Q: The target is a bacterial HPt domain-containing protein: MKTFLCSNRDKLLAKINGQLAFLEVALKALKDADIGEKLVTHMHRGITAIRGTLRTAESPELEVFVCDLEDLLGLICAGELELSPKMVALLRFSTSALSQGVDALRHDESVEDAIKEARDAVFSLLLDHAVTVRR

The starting design is an 88-residue minibinder: MDDDFDLFDDDFDDDFDDFNFLFEMALDILEEAKKNGVDFEEIARDILRALGSEKPFLSEQELRDYERAVKQVDQLLKKLARDERRRR

Here is the predicted structure of the unmutated complex.
């Protein structure tokens, strides 16, 4: 049994998990059949809200990952990246990893282990895009 | 205590933490699922579960909106089951 409880932090992390559940359902609905501009805009606003909540949870690893996801969704909303089947798969993988990272933080487990693979994939994609745009 | 961060959240309440945002997103998810031919019943069930997880955080006014939203989704599911569930 836990001998110490951080109920304020637990409430914030539970709220983030609820918001992530909406993102997961949104990604199920997309299935790459259509862009869904309205839905992607809502997903971007949702990830922005999660980033704001994460600042009070004091997890730099999650904040960096969420910032990268926010940037990625922003590029999709701007039409600079396409919502291809591969992109939807990456977003699904990333949302699941973020949920696992939040769970790891709640249980004093490794956040890095939970998110590393997805974070690296998102960062690599953002870097590739930045290099391409420089031309 | 909660009133303290009204200074920061009031500027963005409509867009970030408001149940209205989550409900608008839920409607968009359902619209997209119908457009794309995704299993609408599964998506609607997932949405009802996600909305239910927000219930402890809702005000009385938001809880009324929640109950109305759940009823609307449930009626859509009943109509779909009667009319065109084979089109999923």
């Amino acid at each position: 049994m836990k001998t110490f409880l951080c109920s304020n932090r637990d409430k914030l992390l539970a709220k983030i998990n609820g918001q992530l559940a909406f993102l997961e359902v949104a990604l199920k609905a997309l299935k790459d059949a259509d862009i869904g501009e309205k839905l992607v805009t809502h997903m971007h606003r949702g990830i922005t809200a999660i980033r704001g909540t994460l600042r009070t949870a004091e997890s730099p690893e999650l904040e960096v990952f969420v910032c990268d996801l926010e940037d990625l969704l922003g590029l999709i909303c701007a039409g600079e990246l396409e919502l291809s089947p591969k992109m939807v798969a990456l977003l699904r993988f990333s949302t699941s990893a973020l949920s696992q990272g939040v769970d790891a933080l709640r249980h004093d487990e490794s956040v890095e282990d939970a998110i590393k693979e997805a974070r690296d994939a998102v960062f690599s994609l953002l870097l590739d895009h930045a290099v391409t745009v420089r031309r | 205590m909660d009133d303290d961060f009204d200074l920061f959240d009031d500027d963005f309440d409509d867009d970030f933490d408001d149940f209205n945002f989550l409900f608008e997103m839920a409607l968009d998810i359902l619209e997209e699922a119908k457009k794309n031919g995704v299993d609408f019943e599964e998506i609607a069930r997932d949405i009802l579960r996600a909305l239910g997880s927000e219930k402890p955080f809702l005000s009385e006014q938001e809880l009324r909106d929640y109950e109305r939203a759940v009823k609307q989704v449930d009626q859509l599911l009943k109509k779909l089951a009667r009319d065109e569930r084979r089109r999923r």

Where do they meet?

A: The binder's first two helices cover a largely helical target surface, where hydrophobic F22, V25, A26 and L39 are bordered by K28, K38 and H42. All structures and outcomes here are computed, with no experimental confirmation.

Q: What do F21Y, L22P and M25I do in round one?

A: In helix 1, F21 touches target H42, R45 and G46, while L22 and M25 share target F22. The trio is predicted to diminish binding. No reliable pose emerges, possibly because proline disrupts the helix.

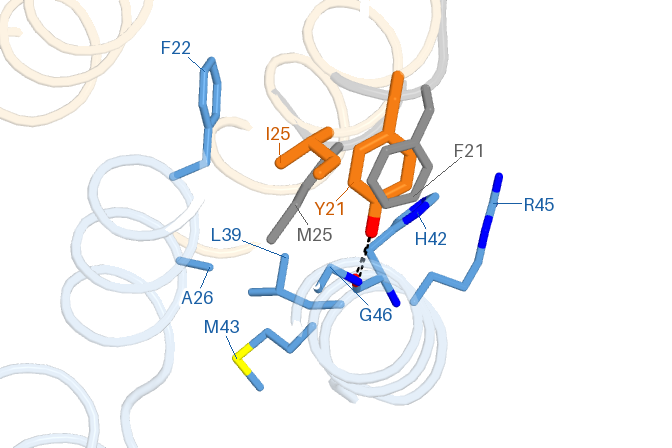
M25I and F21Y near target F22, H42 and R45, with old side chains gray, new ones orange and target residues blue. In every panel, a dashed line is a polar contact in that particular model; only those that persist from model to model count as bonds in the text.

Q: And A33I with E42M?

A: A33 grazes target A29, and E42 in helix 2 forms a salt bridge with target K28. Expected affinity drops sharply. The binder cannot be placed confidently, so blaming the missing charge is only an inference.

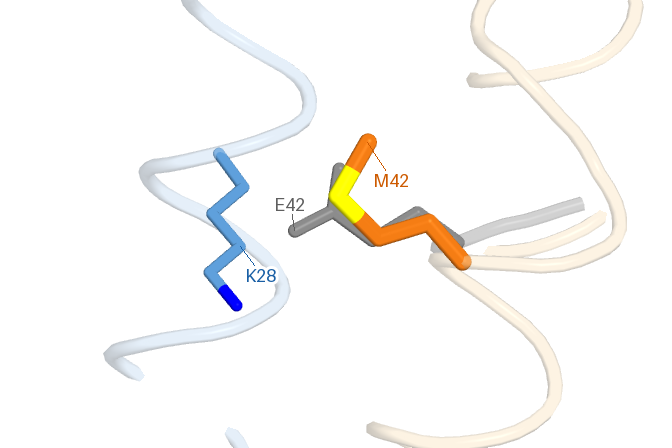
E42M beside target K28.

Q: What about E54N?

A: E54 in helix 2 skims target K15, G18 and Q19. The mutation is predicted to boost binding greatly and sets the new baseline. N54 hydrogen-bonds to the backbone of target G18, and binder A50 and F57 gain contacts. The shorter, neutral amide probably fits closer against the glycine.

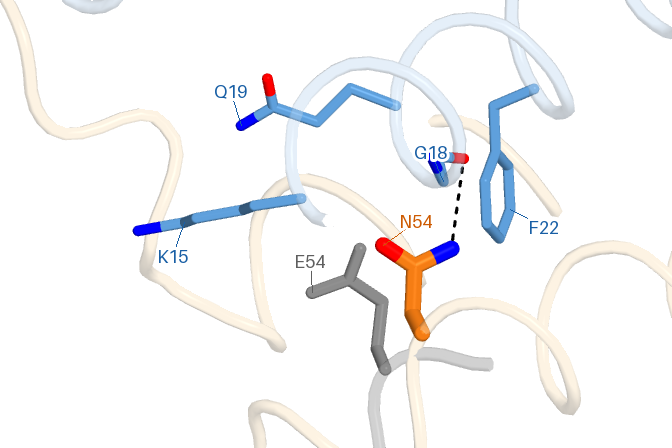
E54N with target K15, G18 and Q19.

Q: How do M25F, E32Y and K35R fare?

A: Along helix 1, M25 sits among target F22, L23, H42 and M43, E32 meets target A29, L30, G36 and L39, and K35 has no stable partner. The set is expected to enhance affinity and is kept. F25 adds target A26 and L39, Y32 hydrogen-bonds to the target backbone at K31 and D34, and R35 pairs with that aspartate. The rings may fill the site better, though no mutation earns individual credit.

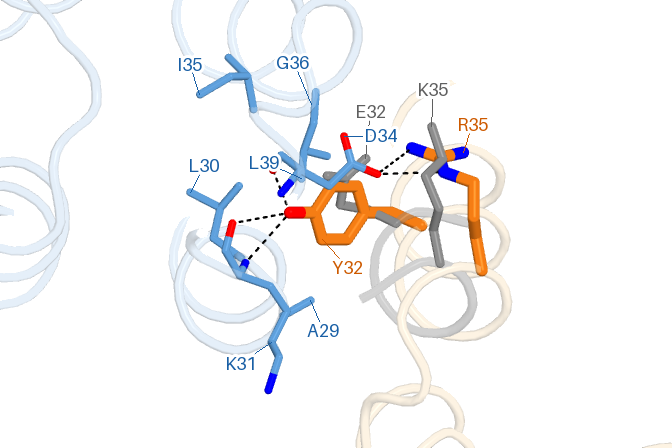
E32Y and K35R near target L30, K31 and D34.

Q: And F21L with S53K?

A: F21 rests on target H42, R45 and G46; S53 in helix 2 brushes target G18 and A21. The pair is predicted to be advantageous and joins the baseline. Both new residues hardly reach the target, so contacts don't explain the gain.

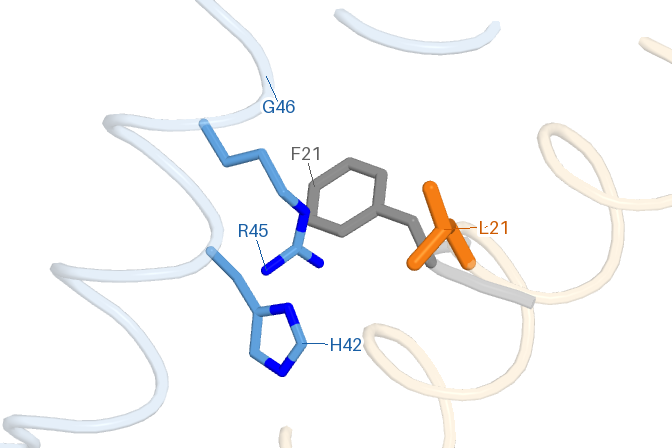
F21L beside target H42, R45 and G46.

Q: What happens with D18W, I29Y and V38F?

A: D18 forms a salt bridge with target K15, I29 covers target V25, A26 and L39, and loop residue V38 meets target A29 and K31. Predicted binding falls steeply, with no dependable pose. Three bulky rings may overcrowd the interface.

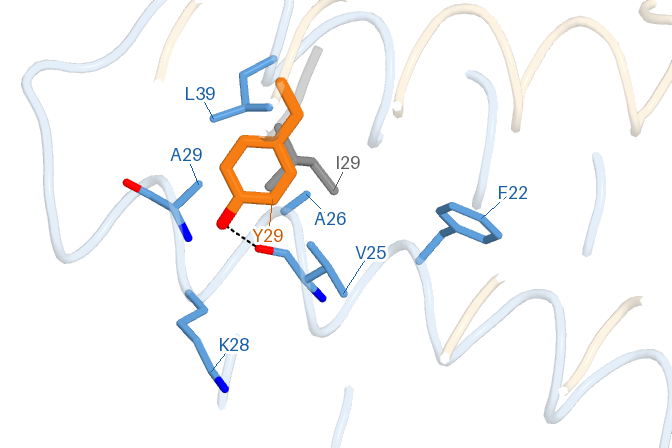
I29Y among target V25, A26 and L39.

Q: What of E24M, D28E and L80G?

A: E24 grazes target H42, D28 hydrogen-bonds to it, and L80 in helix 3 lies outside the interface. This round is predicted to boost binding and carries forward. E28 lies against target K38, L39 and H42, while M24 stays marginal and G80 makes no lasting contact. Glutamate's longer reach may help, but it isn't isolated.

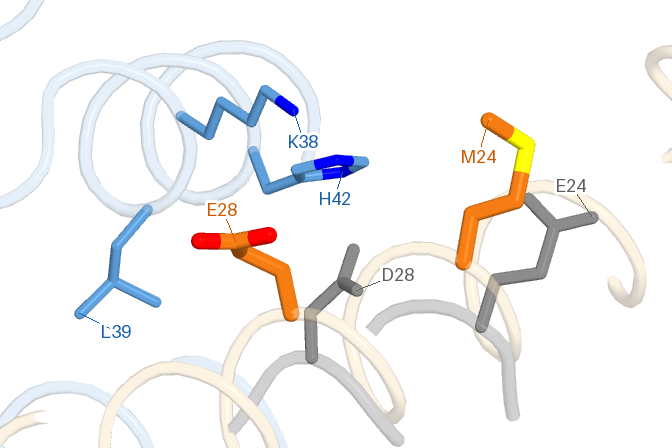
D28E and E24M near target K38, L39 and H42.

Q: And E28R, Y32F and N36A?

A: E28 has the contacts just described, while Y32 and N36 hydrogen-bond to the target loop around K31. The combination is expected to reduce affinity greatly. R28 retains only target H42, F32 loses the hydrogen bonds, and A36 barely reaches the loop. Tyrosine's hydroxyl probably matters, and target K38 may repel arginine.

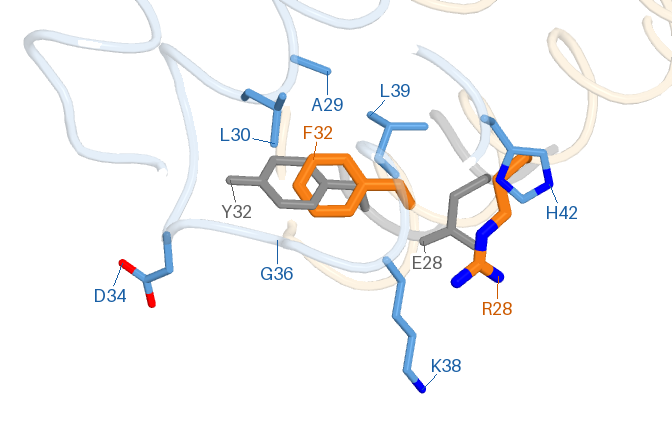
Y32F and E28R near target D34, K38 and H42.

Q: How about D18E, A26I and K53S?

A: D18 pairs with target K15, A26 touches target F22, and K53 skims target G18 and A21. The set is predicted to be very damaging. The K15 and F22 contacts persist, but binder I29, I47 and A50 lose some packing. Isoleucine may wedge the surfaces apart.

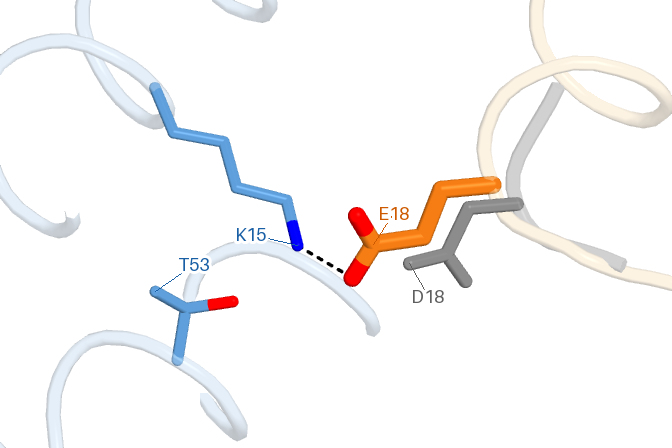
D18E with target K15 and T53.

Q: What does D10E do?

A: D10 sits in a loop with no regular target partner. The mutation is predicted to be tolerated, without gain, so the baseline stands. E10 keeps the charge and likewise stays clear of the interface.

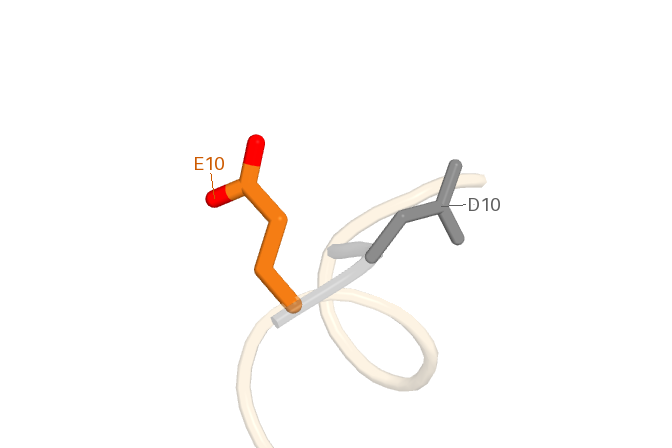
D10E, with no target residue close enough to draw.

Q: And A26L, V38P and F57M?

A: A26 meets target F22, V38 target A29 and K31, and loop residue F57 target A14 and K15. Modelled binding weakens greatly. The binder shifts, L26 and P38 disengage, and M57 keeps only target A14. Bulk at 26 or a stiffened loop could be responsible.

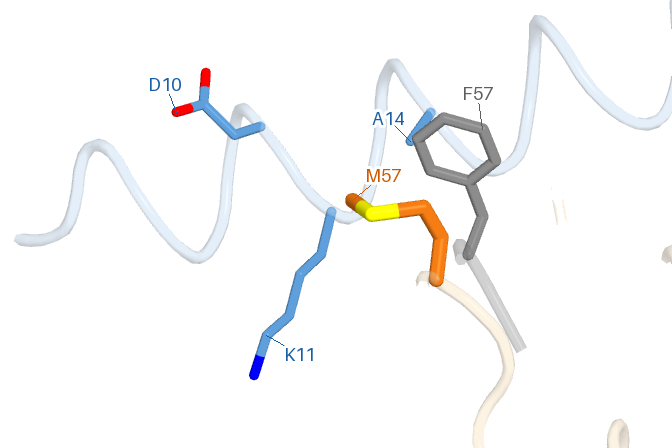
F57M near target K11 and A14, with the old binder laid onto the new pose.

Q: What follows from I29V, R35F and F57V?

A: I29 covers target V25, A26 and L39, R35 by now lacks a steady partner, and F57 touches target A14 and K15. A large loss of affinity is expected. V57 keeps both partners and F35 finds none, but V29 and binder E28 lose target L39. Smaller side chains probably pack more loosely.

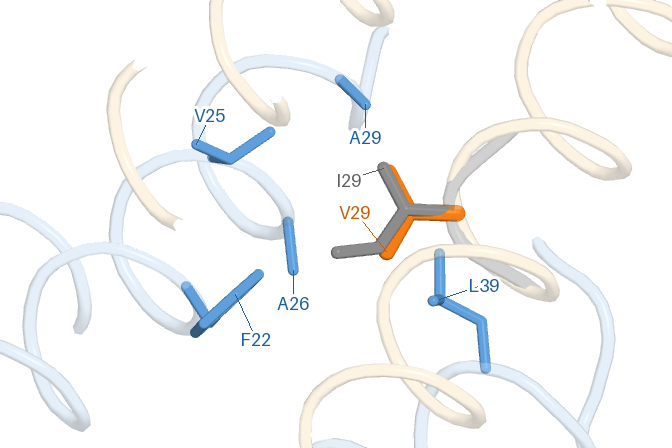
I29V among target V25, A26 and L39.

Q: And D18E with A50L and K53E?

A: D18 pairs with target K15, A50 faces target A21 and F22, and K53 grazes target G18 and A21. This is predicted to diminish binding. E18 and L50 keep those partners and E53 has none, while binder I29 and I47 lose target V25. Leucine may prop helix 2 away.

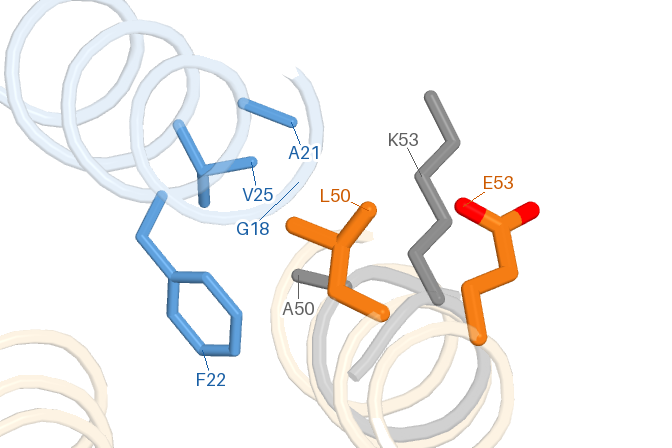
A50L and K53E near target G18, A21 and F22.

Q: What about F25L, A26K and K53P?

A: F25 nestles among target F22, L23, A26, H42 and M43, binder A26 adjoins target F22, and K53 lies at the rim. The predicted damage is severe, and no trustworthy pose remains. A lost ring, a buried charge and a proline in a helix are all plausible causes.

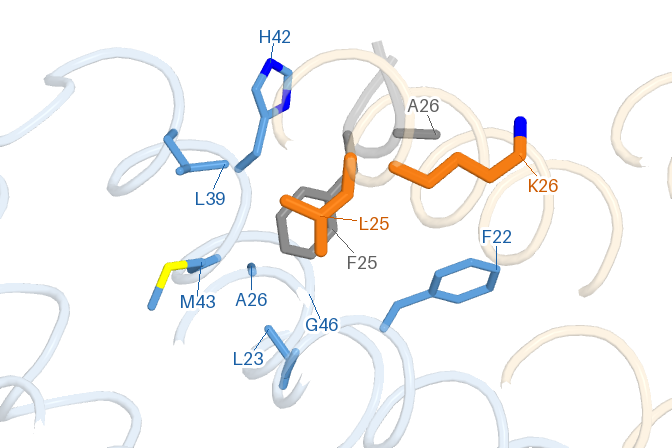
F25L and A26K near target F22, L23 and M43.

Q: And L22D, M24Q and F57L?

A: L22 leans on target F22, M24 brushes target H42, and F57 covers target A14 and K15. Together the mutations are expected to reduce affinity sharply. D22 and Q24 keep their neighbours, but L57 loses target K15 and binder N54 loses its hydrogen bond. A carboxylate probably suits the target's aromatic ring poorly.

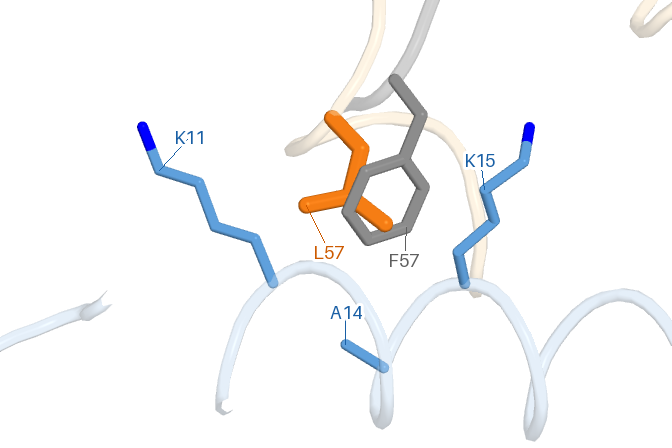
F57L beside target K11, A14 and K15.

Q: What does D18E do alone?

A: D18, in helix 1, forms the salt bridge with target K15. Predicted binding is essentially unchanged, and the baseline stays. E18 preserves the bridge, suggesting that the earlier losses involving D18E come from its companion mutations.

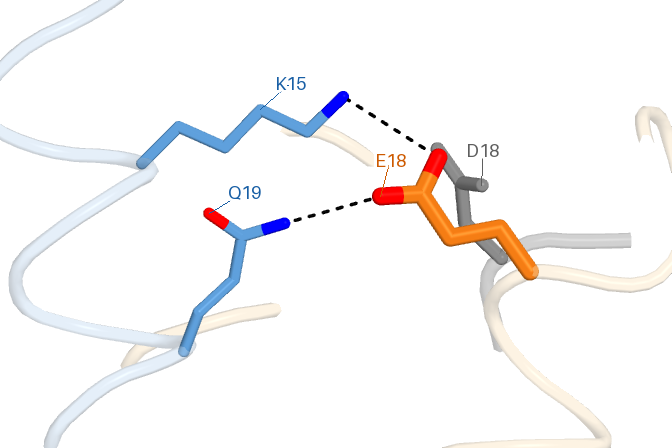
D18E with target K15 and Q19.

Q: And F25Y, E28R and I47L?

A: F25 occupies its pocket beside target F22 and M43, E28 meets target K38, L39 and H42, and I47 in helix 2 touches target F22 and V25. The set is predicted to diminish binding greatly. L47 keeps its partners, but Y25 and R28 retain only target H42. The pocket may reject a hydroxyl, and arginine again looks poorly matched.

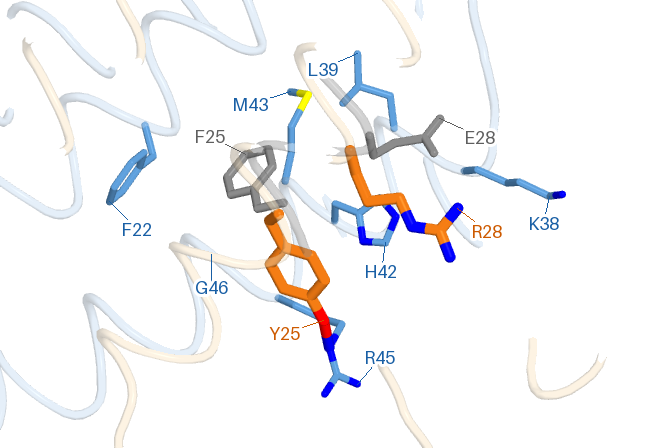
F25Y and E28R near target F22, K38, H42 and M43.

Q: Which design comes out best?

A: The one carrying F21L, E24M, M25F, D28E, E32Y, K35R, S53K, E54N and L80G, predicted to bind far better than the start: MDDDFDLFDDDFDDDFDDFNLLFMFALEILEYAKRNGVDFEEIARDILRALGKNKPFLSEQELRDYERAVKQVDQLLKKGARDERRRR

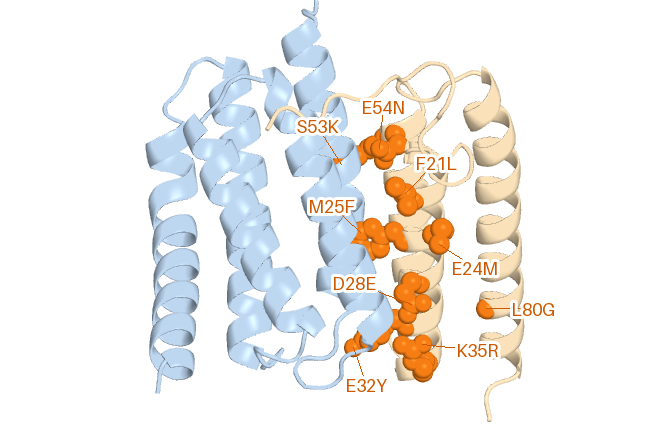
The final complex, with the target pale blue, the binder pale orange and side chains changed from the start as orange spheres.

Q: So what does this target want from a binder?

A: The predictions favor a snug hydrophobic face over target F22 and V25, built from binder L22, F25, I29, I43, I47 and L51, with small alanines at 26 and 50. Around it, they favor asparagine at 54, the only gain traced to a single mutation, and tyrosine at 32, both hydrogen-bonding to the target backbone. Binder V38 and F57 cover the edges. Acidic side chains suit position 18 opposite target K15, 28 near target K38, and 42 and 46 opposite target K28.

The warnings come from combined mutations and are less certain: avoid prolines along the interface, bulk at 26 or 50, arginine at 28, smaller side chains at 29 or 57, and polar groups in the hydrophobic centre.